# A minibinder against the arsenate reductase ArsC

The target is ArsC from an unclassified Campylobacter, an arsenate reductase, the kind of enzyme that converts arsenate to arsenite. The binding site is a short helix and nearby loops, where many basic side chains surround a few nonpolar ones.

Target sequence: MKVAFICVHNSCRSQIAEALAKSKRLNNIEFYSAGTSLKPINPKAIRYLKSEFNIDISKEKSKLIDSLADIDYVITMGCNVECPSLKHNIARYDFGIADPSDYSKKDFIKTIYEIDKKIDEFLKNIGVLDEK

Starting binder, 77 residues: GGKILAEIEVYDDDGNILGAAIMQEEVLKQMSVKDVKEYIKKLVKDFKEDEELRPAAERVKKIFNKALEIKKEWEKQ

A model of the two together, with the target as the first chain:
Amino acid sequence: MKVAFICVHNSCRSQIAEALAKSKRLNNIEFYSAGTSLKPINPKAIRYLKSEFNIDISKEKSKLIDSLADIDYVITMGCNVECPSLKHNIARYDFGIADPSDYSKKDFIKTIYEIDKKIDEFLKNIGVLDEK
Amino acid sequence: GGKILAEIEVYDDDGNILGAAIMQEEVLKQMSVKDVKEYIKKLVKDFKEDEELRPAAERVKKIFNKALEIKKEWEKQ
Repeated sequence: MKVAFICVHNSCRSQIAEALAKSKRLNNIEFYSAGTSLKPINPKAIRYLKSEFNIDISKEKSKLIDSLADIDYVITMGCNVECPSLKHNIARYDFGIADPSDYSKKDFIKTIYEIDKKIDEFLKNIGVLDEK
Repeated sequence: GGKILAEIEVYDDDGNILGAAIMQEEVLKQMSVKDVKEYIKKLVKDFKEDEELRPAAERVKKIFNKALEIKKEWEKQ
């Protein structure tokens, strides 16, 4: 099973989501992220994923959607991103998260925790993560 | 192709990453000169506002201004 997190630049929200999802170390599910264009990874994402979750994304790069194949689920982070290179039978979800790129430290960190909560809810909804 | 044109990594005393930034060639190609200038301003501001990253802020500015000069040179060709 393959899940892709998508935002416009793949520099912030989708990178955070991919890193958080991978950190759960789940079996039989793979996580990716991509965008419709490229920008450098947001430094706050690098800084606060490390400080809050001990996750290092300093070596990651933004990727175009065209680099993805065989995706089962597409999750848009809060933008109307078209994914023309993906298959028609892909399940699509939206997390509805505003772009935090210019937020202060406190609000940026709050957004990271919001993304983590949305990932858990999604995984429970598709039966990958057991509920308490 | 993932040629790196500018890079910084800042570590704490235990060797853990505190902050980083990378400008790859393929990313710089998709940015305007205006986008690069704005990115560098935000990057330097973020480093200056973080107590642990602030000592690296002038180094960040110097390193990433090299990427801006590369972009300007590309647009002359």

The target's helix presents P43, K44, I46, R47 and K50, and its loops contribute L38, P40, K59, K61 and D102, among others. The binder meets them with two strands, two helices and adjoining loops. All structures and binding changes here come from a computational model, and none has been observed experimentally. Each variant is built on, and compared with, the parent sequence, meaning the best design so far.

## The second strand and the helices

The first variant changes L to I at position 18 and A to G at position 20, both in the binder's second strand. L18 makes a backbone hydrogen bond to the target's R47, and A20 rests against the target's I46. Predicted binding is about the same, and the parent sequence stays. The hydrogen bond survives, while G20 only grazes the target's P43 and I46. New contacts with the target's K61 and S62 appear elsewhere, perhaps offsetting the missing methyl group.

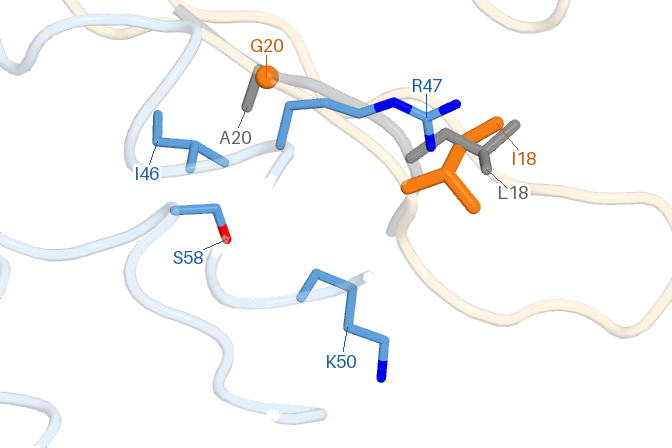
L to I at position 18 and A to G at position 20 near the target's I46, R47, K50 and S58, with old side chains gray, new ones orange and target residues blue. Each close-up shows one of several predicted models, with close polar atoms joined by dashes; the discussion ignores those that don't recur across predictions.

In the binder's first helix, the change is Q to H at position 30. Q30 lies against the target's L38 and hydrogen bonds to its backbone. This variant is predicted to bind more tightly and becomes the parent sequence. H30 keeps the packing without the hydrogen bond, and the binder's D46 gains contact with the target's P43. A flat ring may cover the leucine better than a flexible amide side chain does.

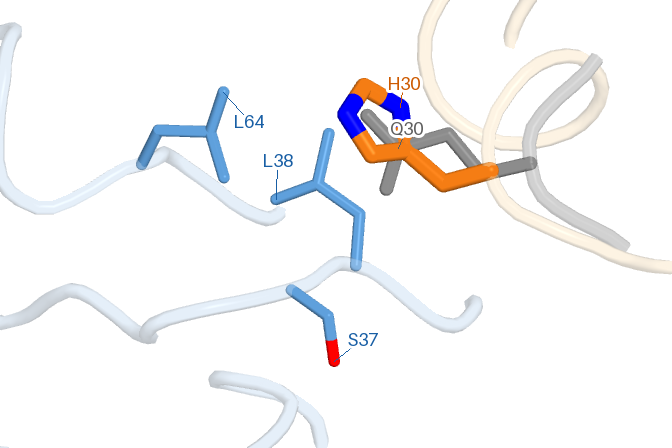
Q to H at position 30, with the target's S37, L38 and L64.

The second helix takes Y to F at position 39, where the tyrosine sits against the target's P40. The model predicts weaker binding, so the change is dropped. F39 still meets P40, and the binder's E26 pairs with the target's K61. However, the binder's A20 loses the target's S58, and its D46 loses packing with the target's P43 and K44. Removing the hydroxyl may shift how the helix sits in this sequence.

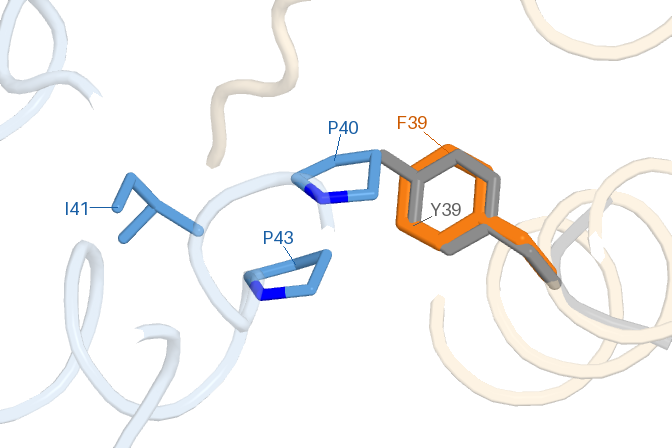
Y to F at position 39, with the target's P40, I41 and P43.

L to I at position 18 now comes alone, at the residue whose backbone bonds to the target's R47. Predicted binding hardly moves, and the parent sequence is retained. The bond persists, as is reasonable for a main-chain interaction, though the binder's D46 slips away from the target's P43.

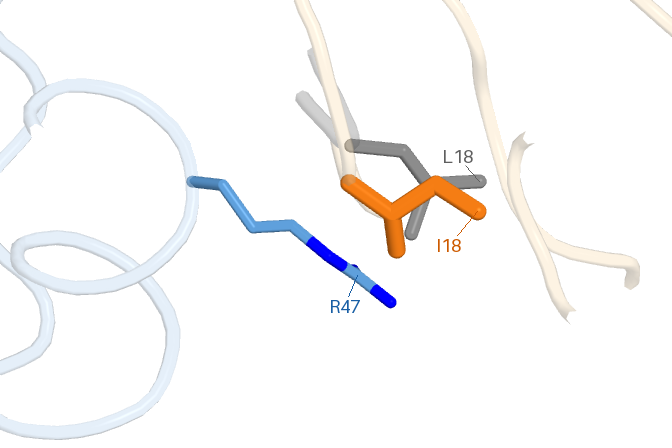
L to I at position 18, beside the target's R47.

## The strands and the loop between them

In the first strand, the change is E to D at position 9, whose glutamate forms a salt bridge with the target's K59. The variant is predicted to bind more weakly and is set aside. D9 still makes the bridge, so the contacts offer no clear explanation. Aspartate's shorter reach or its lower preference for strands could be responsible.

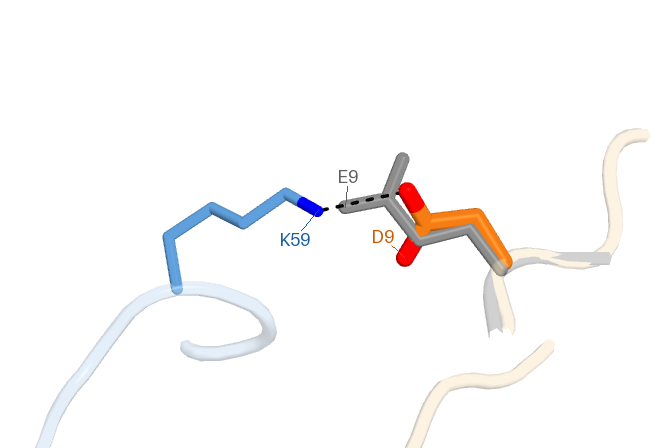
E to D at position 9, beside the target's K59.

One variant combines I to F at position 17, I to M at position 22 and Y to F at position 39. The binder's loop residue I17 touches the target's K50 and D56, its strand residue I22 skims P40 and S58, and its Y39 leans on P40. Tighter binding is predicted, and all three changes enter the parent sequence. F17 spreads across the target's I46, K50 and S58, M22 lies along K59, and F39 covers both P40 and P43. The binder's A20 and D46 give up some packing. Broader nonpolar coverage plausibly helps, but no single change can take the credit, and F39 by itself was unfavorable.

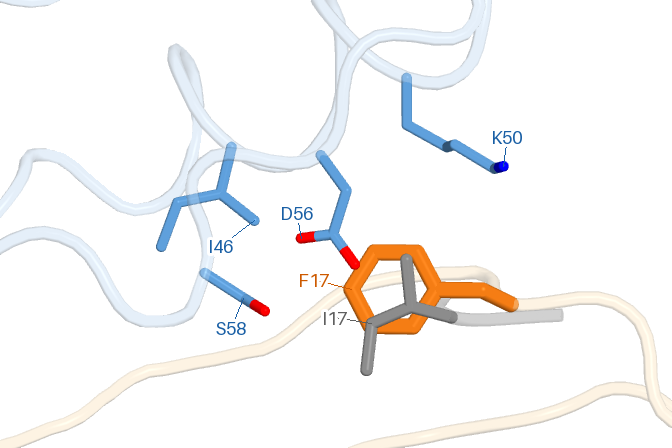
I to F at position 17, with the target's I46, K50, D56 and S58.

Next come E to Q at position 7 and A to P at position 21, one in each strand. E7 forms a salt bridge with the target's K59, and A21 only brushes the target's P43. Predicted binding is far weaker, and neither change is kept. Q7 hydrogen bonds to K59 and the target's S58 backbone, and P21 presses against P43, but the binder's E9 also loses its bridge to K59. That lysine is left without either acidic partner, and proline, lacking a backbone NH, may distort the strand. Either could explain the loss.

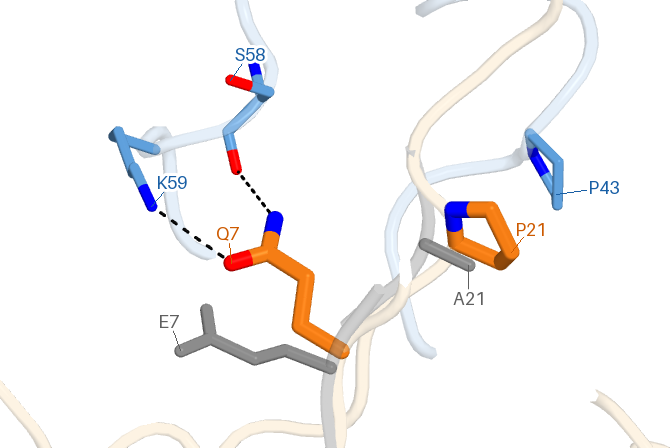
E to Q at position 7 and A to P at position 21, with the target's P43, S58 and K59.

Two binder loops change together, with F to N at position 17 and M to V at position 31. F17 covers the target's I46, K50 and S58, while M31 contacts the target's P40. This pair is predicted to bind much more weakly and is discarded. The model cannot place the binder reliably, so the new contacts are unknown. Shrinking two nonpolar contacts at once, and making one polar, is a plausible cause.

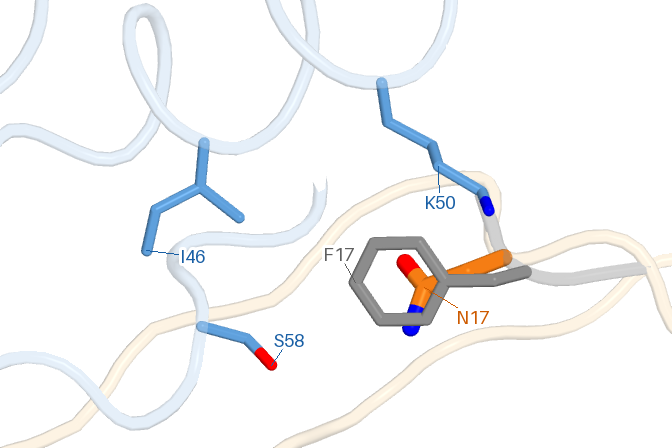
F to N at position 17, with the target's I46, K50 and S58.

## Around the target's R47

L to I at position 18 returns, now next to the binder's F17. The leucine still holds the target's R47 through a backbone hydrogen bond. Here the variant is predicted to bind more tightly, and I18 joins the parent sequence. The bond remains, the binder's F17 adds the target's D56, and its A20 regains I46, although its F39 loses P43. Isoleucine's branched side chain favors strands and may help position the neighboring ring, which would explain why the benefit depends on the surrounding sequence.

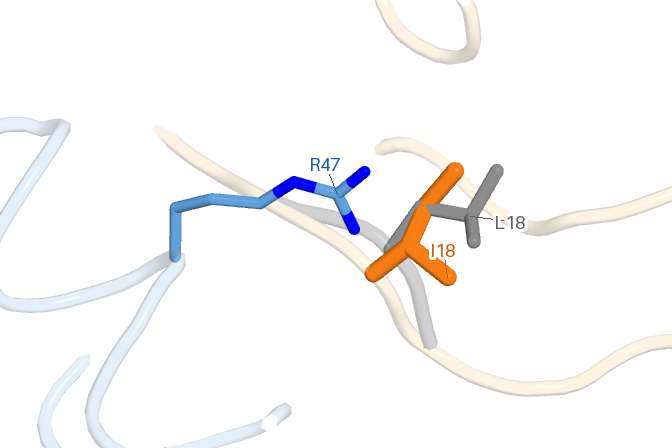
L to I at position 18, with the target's R47.

M to T at position 23 is paired with D to E at position 50. In the second strand, M23 nestles against the target's P40, while D50, in a binder loop, forms a salt bridge with the target's R47. The prediction is for far weaker binding, leaving the parent sequence as it is. No dependable arrangement of the complex emerges. Threonine may be too short and polar to cover the proline, or the longer acid may fit poorly, and the two effects cannot be separated.

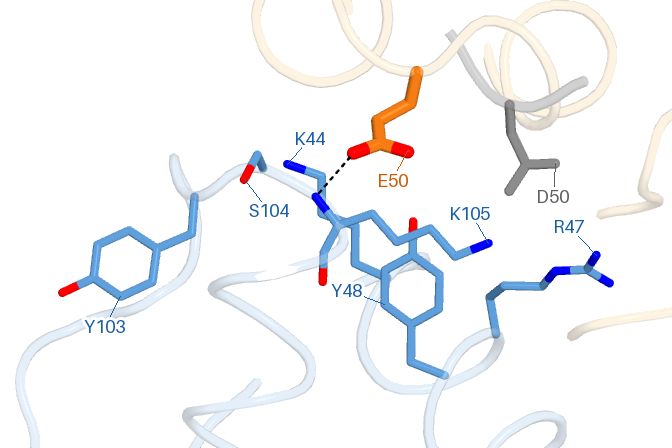
D to E at position 50, with the target's K44, R47, Y48, Y103, S104 and K105.

With I to A at position 18, the residue bonded to the target's R47 is cut back to a methyl group. It is predicted to bind much more weakly and is not carried forward. The backbone bond is intact, but the binder's F17 loses the target's D56 and S58, and its A20 loses I46. The larger side chain probably braces this stretch so that its neighbors can reach the target.

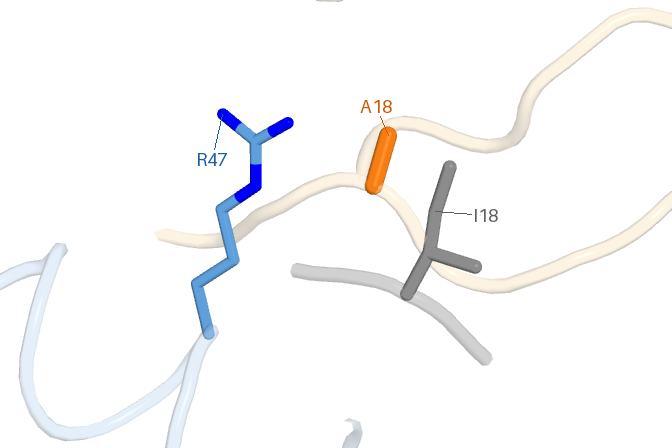
I to A at position 18, beside the target's R47.

## Along the helices and the adjoining strand

The first helix receives E to M at position 26. E26 rests on the target's L38 and, in some earlier models, pairs with the target's K61. Binding is predicted to be weaker, so the glutamate stays. M26 touches L38 too, and the contacts show no loss. A negative charge may simply suit this lysine-rich surface better.

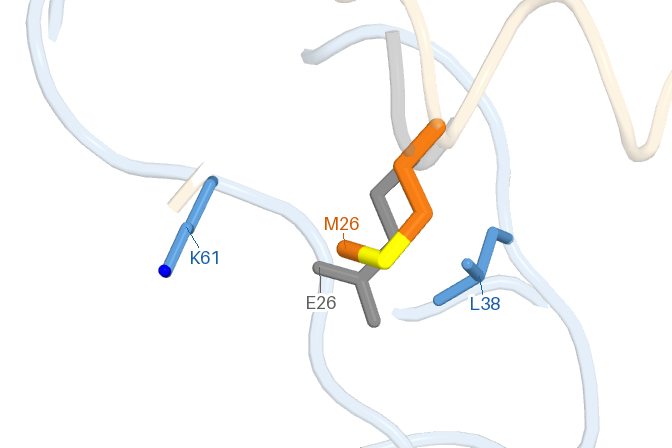
E to M at position 26, with the target's L38 and K61.

In the second helix, the change is K to R at position 42, whose lysine forms a salt bridge with the target's D102. Predicted binding is essentially unchanged, and the lysine is retained. R42 keeps the bridge, lies against D102 and hydrogen bonds to the target's S101 backbone, but it also approaches the target's positive K44. Repulsion may cancel the gains.

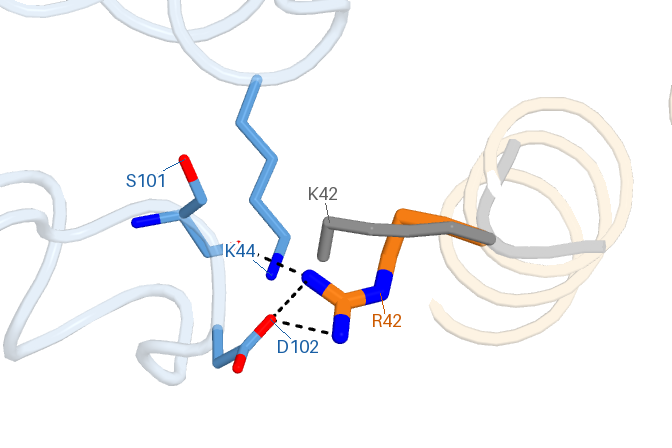
K to R at position 42, with the target's K44, S101 and D102.

Back in the second strand, I to V at position 18 removes one carbon from the residue bonded to the target's R47. The model expects this variant to bind more weakly, and isoleucine remains. The hydrogen bond and other contacts are unchanged. Together with the alanine result, this suggests that bulk matters here and branching alone is insufficient.

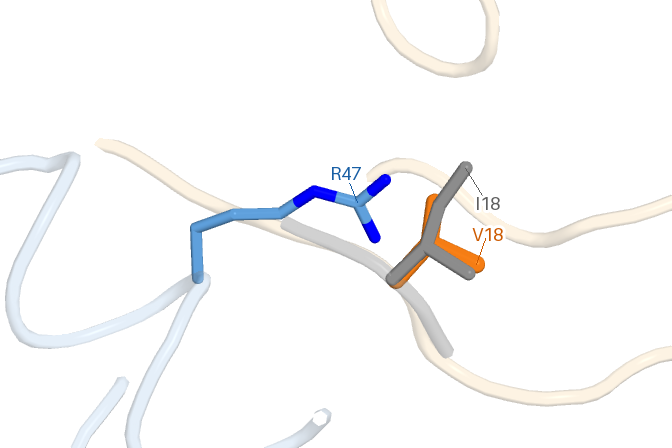
I to V at position 18, beside the target's R47.

A to G at position 20 is now combined with L to M at position 43. The binder's A20 contacts the target's I46, and its L43, in the second helix, contacts the target's P43. The pair is predicted to bind more tightly and becomes the parent sequence. G20 makes only glancing contact with the target's P43 and I46, M43 holds on to P43, and the binder's F39 regains that proline. A smaller residue and a more flexible one may let the surfaces settle together, though neither change is tested alone.

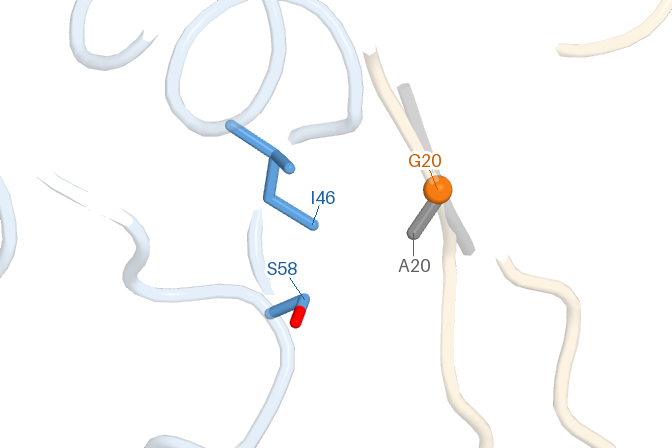
A to G at position 20, with the target's I46 and S58.

## Near the target's K61

At the binder's N-terminus, the change is G to N at position 2, a residue that scarcely reaches the target's K61. No appreciable difference in binding is predicted, and glycine stays. N2 is just as marginal a contact, probably because it lies at the rim of the interface.

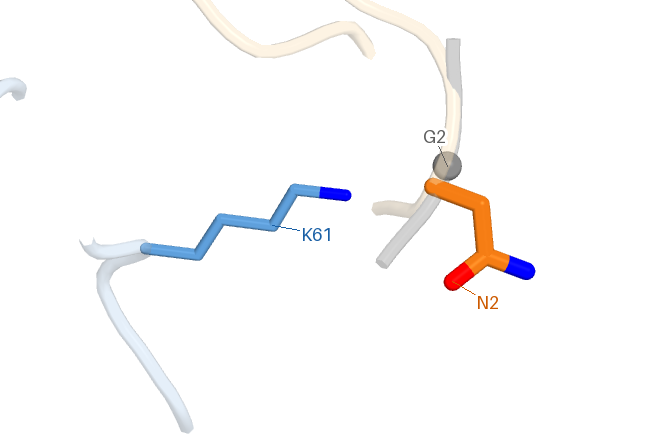
G to N at position 2, near the target's K61.

Q to T at position 24 comes with K to R at position 45. In the second strand, Q24 lies against the target's K61 and hydrogen bonds to the target's S62 backbone, while K45, in the second helix, has no consistent target contact. The variant is predicted to bind about as tightly as the parent sequence, which is kept. T24 retains K61 but loses the hydrogen bond, and R45 also finds no steady partner. The binder's M22 gains contact with K61, possibly compensating.

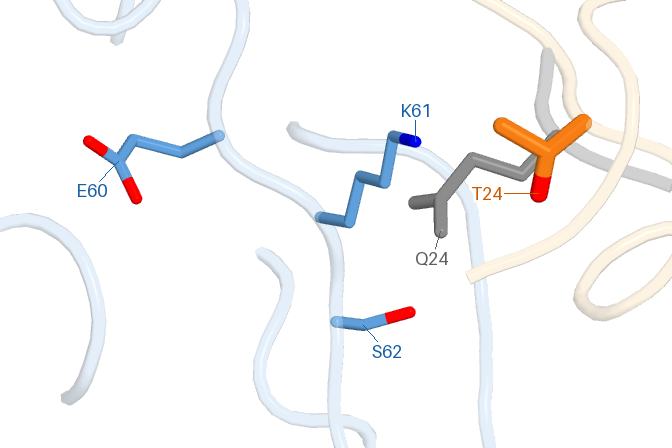
Q to T at position 24, with the target's E60, K61 and S62.

## The resulting interface

The best design carries F17, I18, G20, M22, H30, F39 and M43. It is predicted to bind far more tightly than the starting binder, and its interface is modelled with confidence.

Final sequence: GGKILAEIEVYDDDGNFIGGAMMQEEVLKHMSVKDVKEFIKKMVKDFKEDEELRPAAERVKKIFNKALEIKKEWEKQ

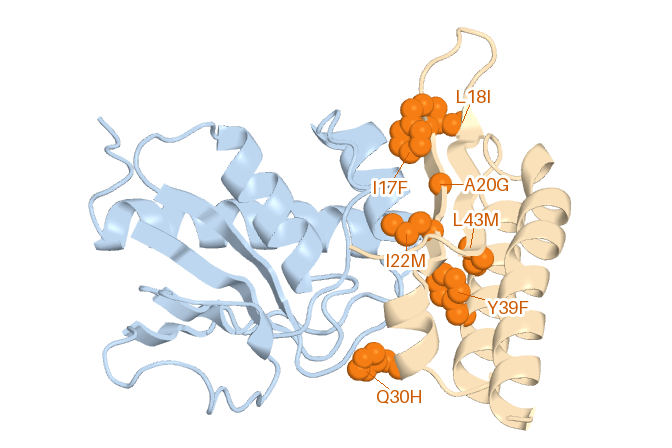
The whole final complex, with the target pale blue, the binder pale orange and side chains that differ from the start as orange spheres.

The predictions favor nonpolar cover for the target's L38, P40, P43 and I46. The binder supplies it with V27 and H30 on L38, with M23, M31, F39 and M43 on the prolines, and with an aromatic F17 across I46 and K50. F39, like G20, is favored only in combination with other changes. Position 18 bonds to the target's R47 through its backbone, yet needs a large aliphatic side chain, preferably isoleucine when F17 is present.

Around this core, the favored design matches the target's charges. The binder's E7 and E9 meet K59, its D46 meets K44, its D50 and E52 meet R47, and either lysine or arginine at position 42 meets D102. Binder positions 2, 24 and 45 tolerate the changes tried.

The predictions argue against shrinking position 18, shortening E9 or replacing E26 with methionine. They also disfavor, as pairs, a neutral residue at 7 with proline at 21, asparagine at 17 with valine at 31, and threonine at 23 with glutamate at 50.